Designing a minibinder for the strand edge of a CcmA-like protein

An exposed beta strand poses two chemical problems at once. Its backbone offers hydrogen bonds that need well-aligned partners, while its side chains mix greasy groups suited to burial with charges that prefer water. Here such a site belongs to a Terriglobia protein resembling the cell shape protein CcmA, and the binder has 84 residues. All structures and outcomes below come from computation, and none has been measured.

Target sequence: MWNKRNDEPAAPGPRVEPMRTPTPTPTQMPPTTPAAVKSGPKQTATIGPSMTIKGEIRAREELLVDGEVEGLLESQALLTVGPNGKVRANIKAREVVIYGSVRGNVEVTEKIAIREQGSLIGDIKSAGISIDDGAYFKGSIDIMRPEPKVTTKPVVSEAKVG

Starting binder: SNYEAIRQAKSLIMLAKSLRGKARLRRYFRGDNLVIPLRREYGLEINVVEEVESKEEVRRILREEGLDYEKGDYYEIVFEEPPQ

In silico complex, binder last:
Amino acid sequence: MWNKRNDEPAAPGPRVEPMRTPTPTPTQMPPTTPAAVKSGPKQTATIGPSMTIKGEIRAREELLVDGEVEGLLESQALLTVGPNGKVRANIKAREVVIYGSVRGNVEVTEKIAIREQGSLIGDIKSAGISIDDGAYFKGSIDIMRPEPKVTTKPVVSEAKVG
Amino acid sequence: SNYEAIRQAKSLIMLAKSLRGKARLRRYFRGDNLVIPLRREYGLEINVVEEVESKEEVRRILREEGLDYEKGDYYEIVFEEPPQ
Repeated sequence: MWNKRNDEPAAPGPRVEPMRTPTPTPTQMPPTTPAAVKSGPKQTATIGPSMTIKGEIRAREELLVDGEVEGLLESQALLTVGPNGKVRANIKAREVVIYGSVRGNVEVTEKIAIREQGSLIGDIKSAGISIDDGAYFKGSIDIMRPEPKVTTKPVVSEAKVG
Repeated sequence: SNYEAIRQAKSLIMLAKSLRGKARLRRYFRGDNLVIPLRREYGLEINVVEEVESKEEVRRILREEGLDYEKGDYYEIVFEEPPQ
């Protein structure tokens, strides 16, 4: 008799009636999961082409954005902008792959790849950058790398043991 | 705007329904803003804030579309797969 809160998802969804599919346009989401393409990662969340989200998105697992997103987009894993993705956001991620359109500042701690039909307009701050033939980029790039802070000769100097 | 708030509410509900595992969607008003946090217990957090012109109008429209099942300024839906 104890229910955790709102255990009545008045939402359609006595799970039994697979959402009364009659209403929910049955999987009208086109198969826009190019993840089957060659990424191979498990897709735990996909923002489909018909979705529009304006706000803050924070993901700790892989995220595919194949719809419209504005605002802030943070990922601690791979963030993929699909071919139908339109992102107008500041992006902070570990790794980003762009097949669609991105406008905004992008800060990536490992690498960013702009694929053949991808487009990025804005500033990039990244440790590694790959731009495929055919990709479009307009903006500035700031390569981040740890400054070698060497109080001991980095090279062979100390190895003088020879 | 009311229109954008409704579009985003629809998008987040669609997204929540598509997630594997348990997802928790909340919808409430703070001032003139519709705030919609969506969280999968771990791994995904989304917060949408959209200014609206009329809270009553937005709630009315969402209800007419079968998307509003709560009253007042607070609403929460939990989406989950049946346990085995």

At the start, the binder's third strand pairs with the backbone of target Glu56, Arg58 and Arg60, while its first helix lies across target Met51 through Lys54. Each round makes replacements in the incumbent, the best design so far. Replacements always refer to binder residues.

Round 1. What does Ser11→Trp + Glu50→Asp + Pro82→Tyr do?

Prediction: Computed binding goes down sharply, and no reliable complex emerges. In the incumbent, helix residue Ser11 nestles against target Met51 and hydrogen bonds to the backbone of target Thr52, where tryptophan may not fit. Aspartate also shortens the side chain that forms a salt bridge with target Lys54, so the blame cannot be assigned.

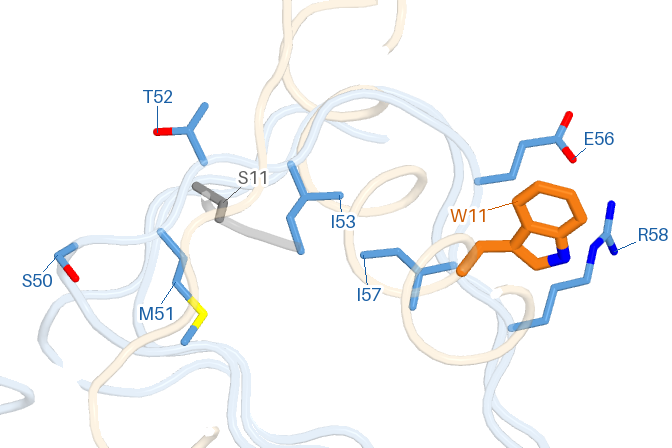
Ser11→Trp overlaid near target Met51, Thr52 and Ile53, with the old side chain gray, the new one orange and target residues blue. Throughout, dashed lines are the polar contacts of just the one model drawn; the text goes by what most predictions agree on, which may be fewer bonds.

Round 2. How does Met14→Ile fare?

Prediction: It is strongly disfavored by the calculation, which cannot place the binder confidently. Binder Met14 reaches from the first helix to target Met51. Isoleucine is also hydrophobic, so methionine's length and flexibility probably matter.

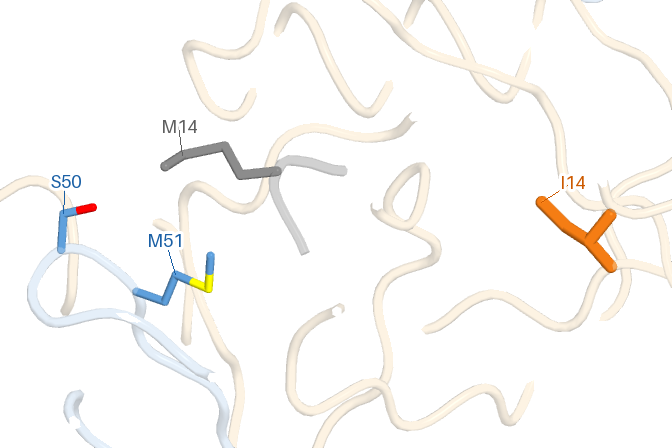
Met14→Ile overlaid beside target Ser50 and Met51.

Round 3. What about Glu4→Met + Arg20→Met + Arg24→Gln + Asn47→His?

Prediction: Predicted affinity is far lower, with no dependable pose. Methionine cannot keep the salt bridge from binder Glu4 to target Lys54, and histidine might disturb the strand where binder Asn47 pairs with target Glu56. Neither arginine has a steady target contact in the incumbent.

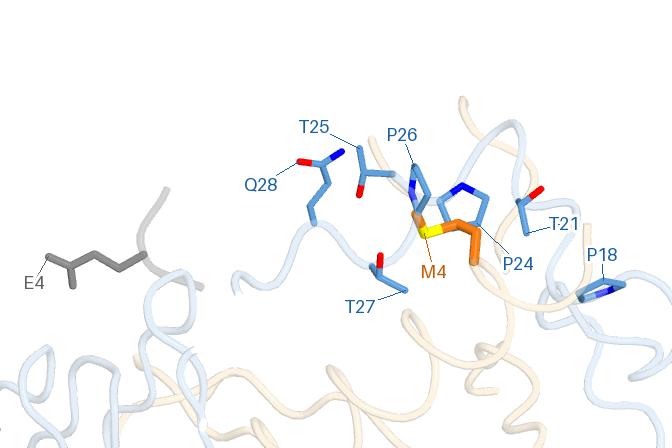
Glu4→Met in overlay, with target residues including Pro24, Thr25 and Pro26.

Round 4. What follows from Gln8→Leu + Val49→Tyr + Glu70→Ile + Lys71→Pro?

Prediction: The set is predicted to diminish binding greatly, leaving the binder's placement uncertain. Binder Gln8 hydrogen bonds to the backbone of target Lys54, which a leucine side chain cannot do, and binder Val49 grazes the same lysine. Proline could also disrupt the binder's fourth strand, away from the interface.

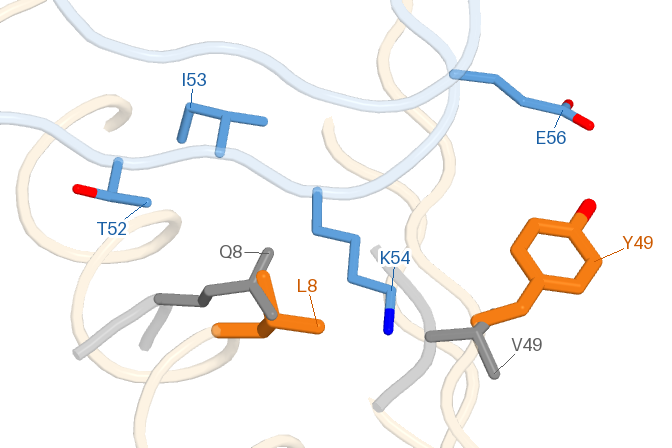
Gln8→Leu + Val49→Tyr with target Thr52, Ile53, Lys54 and Glu56.

Round 5. How does the design respond to Ala23→Val + Lys55→Arg + Val78→Ile?

Prediction: Computed binding goes up, and all three enter the incumbent. They sit in the binder's first strand, second helix and fifth strand, respectively. None touches the target steadily before or after, so contacts do not explain the gain.

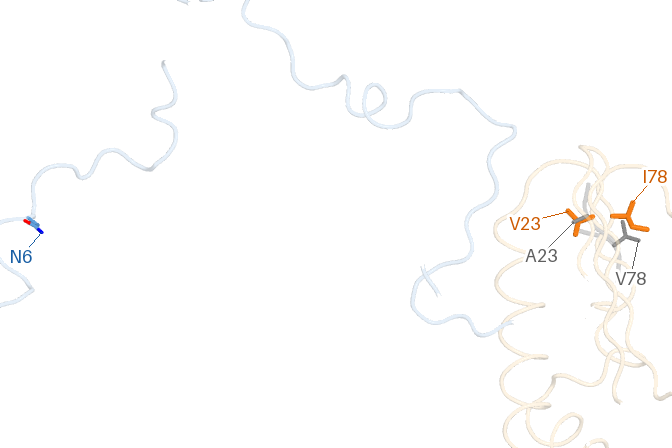
Ala23→Val + Val78→Ile, with target Asn6.

Round 6. What happens with Arg40→Tyr?

Prediction: The predicted effect is positive, and Tyr40 is carried forward. This second-strand position trades a salt bridge with target Glu61 for a glancing contact with target Gln43. The pose shifts, and binder Tyr42 settles against target Pro41. The benefit may come from that repositioning more than from the new ring's own contact.

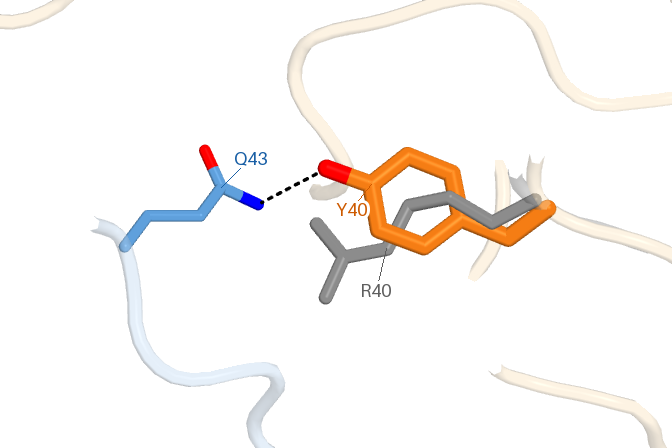
Arg40→Tyr overlaid near target Gln43.

Round 7. Where does Ser11→Asn + Met14→Asp + Arg30→Lys lead?

Prediction: Predicted affinity is much lower. Binder Asn11 keeps the hydrogen bond to target Thr52, but binder Asp14 hardly reaches target Met51, and binder Arg7 loses its salt bridge to target Glu68. A short, charged side chain plausibly covers methionine poorly, in keeping with round 2, though it is not tested alone.

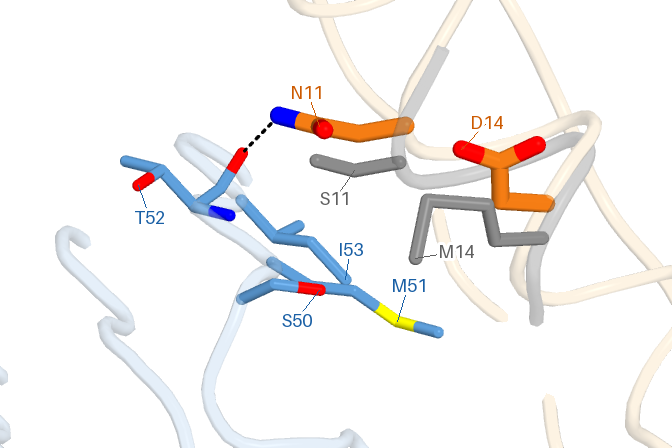
Ser11→Asn + Met14→Asp beside target Ser50 through Ile53.

Round 8. What does Ile36→Leu do?

Prediction: Computed binding is essentially unchanged, and the incumbent stays. Neither isomer at this second-strand position makes steady contact with the target. Binder Tyr42 loses its packing against target Pro41, suggesting that this contact contributes little.

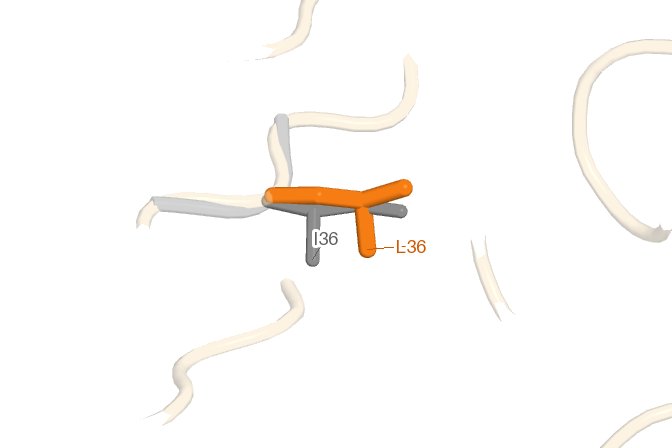
Ile36→Leu in overlay, with no target residue near enough to draw.

Round 9. How does Arg7→Ala + Leu12→Ala + Arg20→Gly + Gln84→Phe fare?

Prediction: The predicted effect is negative. The helix alanines give up a hydrogen bond to target Thr52, the salt bridge to target Glu68 and packing against target Ile53. Glycine removes the contact that loop residue Arg20 now makes with target Gln43. Binder Phe84 meets target Lys38 and binder Val49 gains a backbone hydrogen bond to target Lys54, apparently too little compensation.

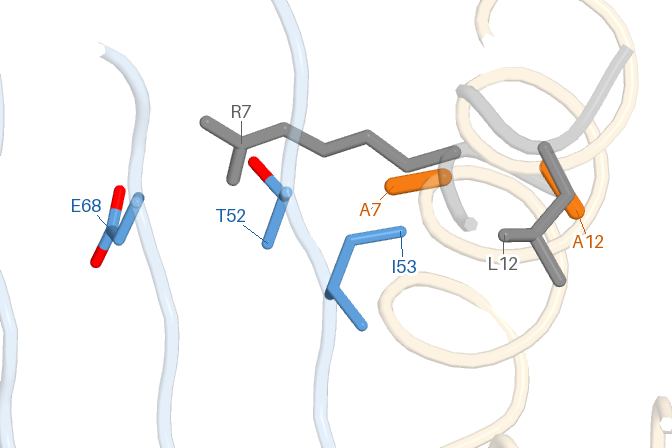
Arg7→Ala + Leu12→Ala with target Thr52, Ile53 and Glu68.

Round 10. What comes of Ser18→Thr + Leu44→Arg + Ile46→Val?

Prediction: The calculation heavily disfavors it and finds no convincing pose. On the binder's pairing strand, Leu44 covers target Ala59, and Ile46 rests against target Ile53 and Ile57. Adding charge at one and trimming the other likely spoils this hydrophobic seam. Binder Ser18 only brushes target Gln43 and Thr46.

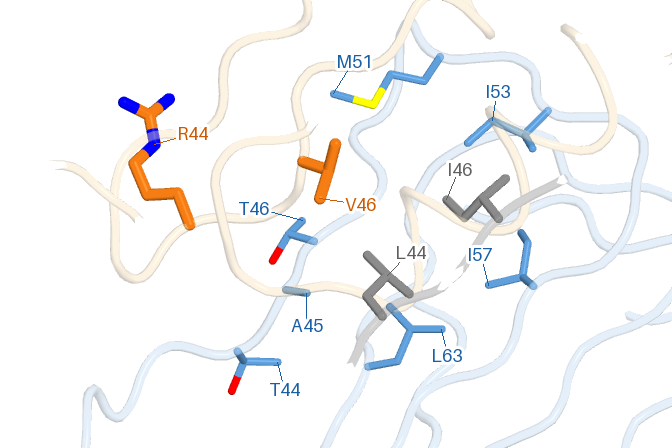
Leu44→Arg + Ile46→Val overlaid near target Ala45, Ile53, Ile57 and Leu63.

Round 11. What about Ile36→Leu + Asp68→Glu + Pro82→Asn?

Prediction: Predicted affinity stays about level, so none is kept. Leu36 and the two loop replacements lack steady target contacts, like the residues they replace. As in round 8, binder Tyr42 stops packing against target Pro41 at no evident cost.

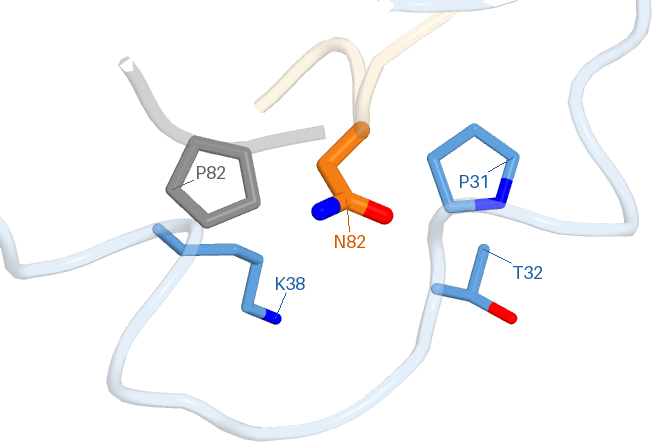
Pro82→Asn overlaid near target Pro31, Thr32 and Lys38.

Round 12. What is the effect of Gln8→Arg + Ser11→Ile + Arg20→Leu?

Prediction: Computed binding goes down steeply, and the pose becomes unreliable. Arginine would bring positive charge beside target Lys54, while isoleucine would put a bulkier group with no hydroxyl against target Thr52. Either could be responsible, as could changing the loop residue that meets target Gln43.

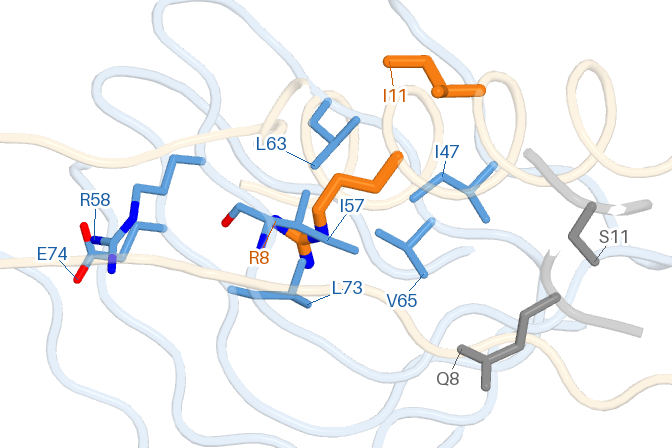
Gln8→Arg + Ser11→Ile in overlay, with target residues including Ile57, Arg58 and Leu63.

Round 13. How does Glu4→Asn + Arg20→Glu + Leu44→Arg turn out?

Prediction: The predicted effect is strongly negative, again without a trustworthy complex. In this incumbent, Glu4 only skims target Thr52 and Lys54, while Arg20 leans on target Gln43. Leu44→Arg is shared with round 10, which makes charge over target Ala59 a suspect without proving it.

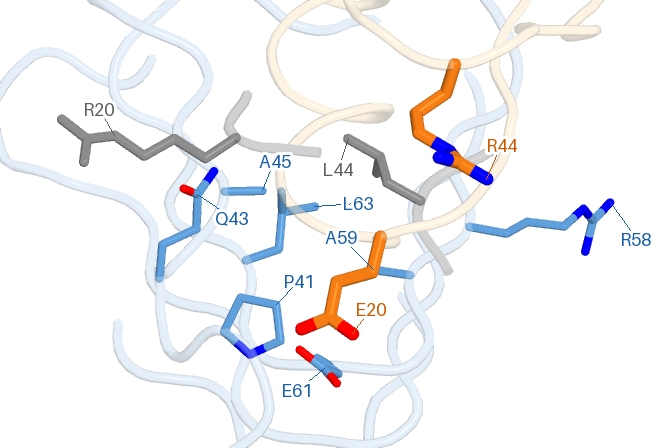
Arg20→Glu + Leu44→Arg overlaid near target Gln43, Ala59 and Glu61.

Round 14. What happens with Arg27→Met + Pro37→Lys + Glu53→Pro + Tyr74→Asn?

Prediction: Together they are predicted to boost binding, and all four join the incumbent. No steady target contact, old or new, accounts for this. Removing proline from the second strand and adding one to a loop might suit the binder's fold, but that is conjecture.

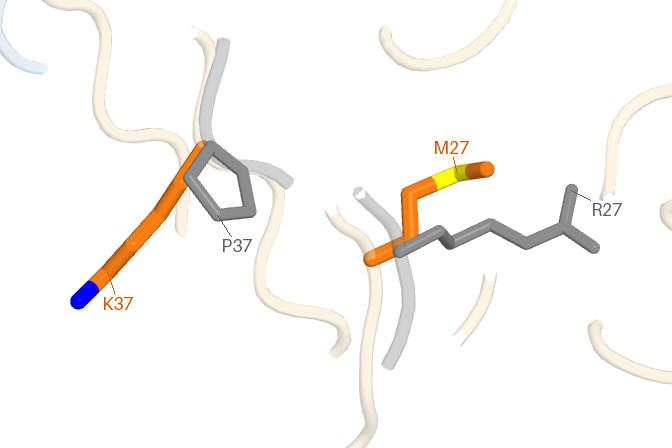
Arg27→Met + Pro37→Lys, with no target residue within drawing range.

Round 15. What does Leu15→Phe + Arg20→Met + Tyr42→Phe + Leu44→Phe do?

Prediction: Predicted affinity is far lower. Binder Phe15 still meets target Met51, binder Phe44 spans target Ala45 and Ala59, and binder Glu50 gains a salt bridge to target Lys54. However, binder Ser11 and Met14 lose their packing on target Met51, as do binder Arg7 on target Thr52 and position 20 on target Gln43. The larger rings may pry the helix away.

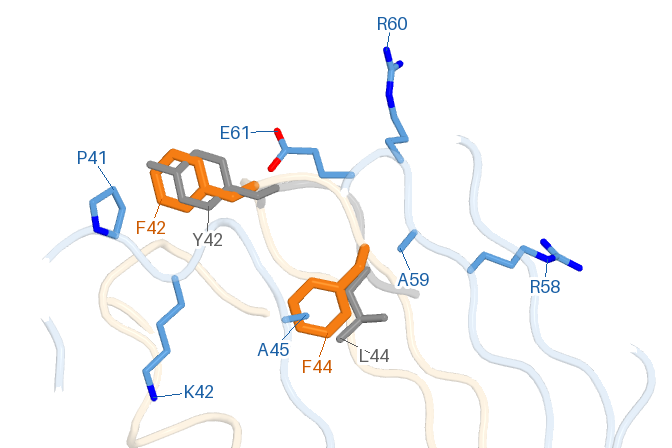
Tyr42→Phe + Leu44→Phe with target Pro41, Ala45, Ala59 and Glu61.

Round 16. Where does Leu15→Met + Leu19→Phe + Asn47→Gln lead?

Prediction: This combination is predicted to diminish binding severely. Binder Met15 reaches target Ile47 and Ile53 as well as Met51, and binder Gln47 keeps the backbone bond to target Glu56. Binder Phe19 loses leucine's contact with target Ala45 and only grazes target Thr46. That loss may matter, but the contacts do not clearly explain so large a drop.

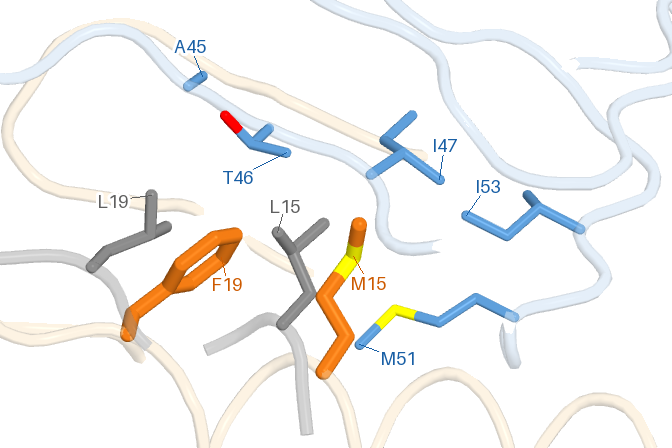
Leu15→Met + Leu19→Phe with target Ala45, Thr46, Ile47, Met51 and Ile53.

The best design overall is the round 14 incumbent, carrying Ala23→Val + Arg27→Met + Pro37→Lys + Arg40→Tyr + Glu53→Pro + Lys55→Arg + Tyr74→Asn + Val78→Ile. The calculation favors it greatly over the start and models its interface confidently.

Final binder: SNYEAIRQAKSLIMLAKSLRGKVRLRMYFRGDNLVIKLRYEYGLEINVVEEVPSREEVRRILREEGLDYEKGDNYEIIFEEPPQ

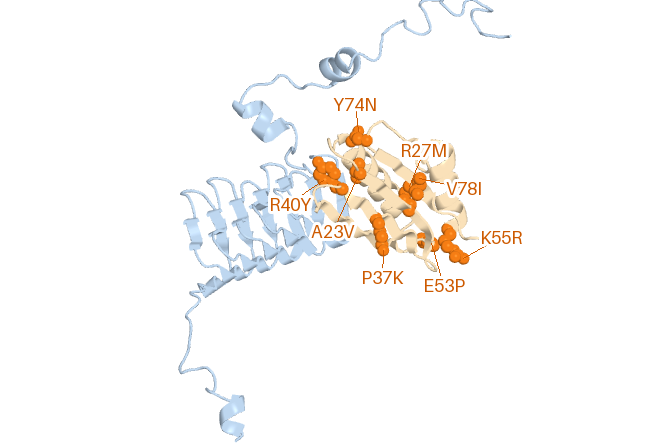
The final complex, with the target pale blue, the binder pale orange and side chains that differ from the start as orange spheres.

The predictions favor a binder that pairs with the target's strand and covers the hydrophobic surface beside it. Binder Gly43, Glu45 and Asn47 supply the backbone hydrogen bonds. Medium-sized aliphatic side chains supply the cover: binder Leu44 on target Ala59, binder Ile46 and Leu12 on target Ile53, and binder Leu19 on target Ala45. Around target Met51, the preferred binder set is a small Ser11, a flexible Met14 and Leu15. Binder Glu4 and Gln8 add polar contacts with target Lys54, while binder Arg7 and Arg20 rest against target Thr52 and Gln43.

The calculations argue against adding bulky rings or charges to this core, or trimming its side chains, although only Met14 is tested there alone. The predicted gains come from tyrosine at peripheral position 40 and from grouped replacements away from the interface, with the core residues kept as they are.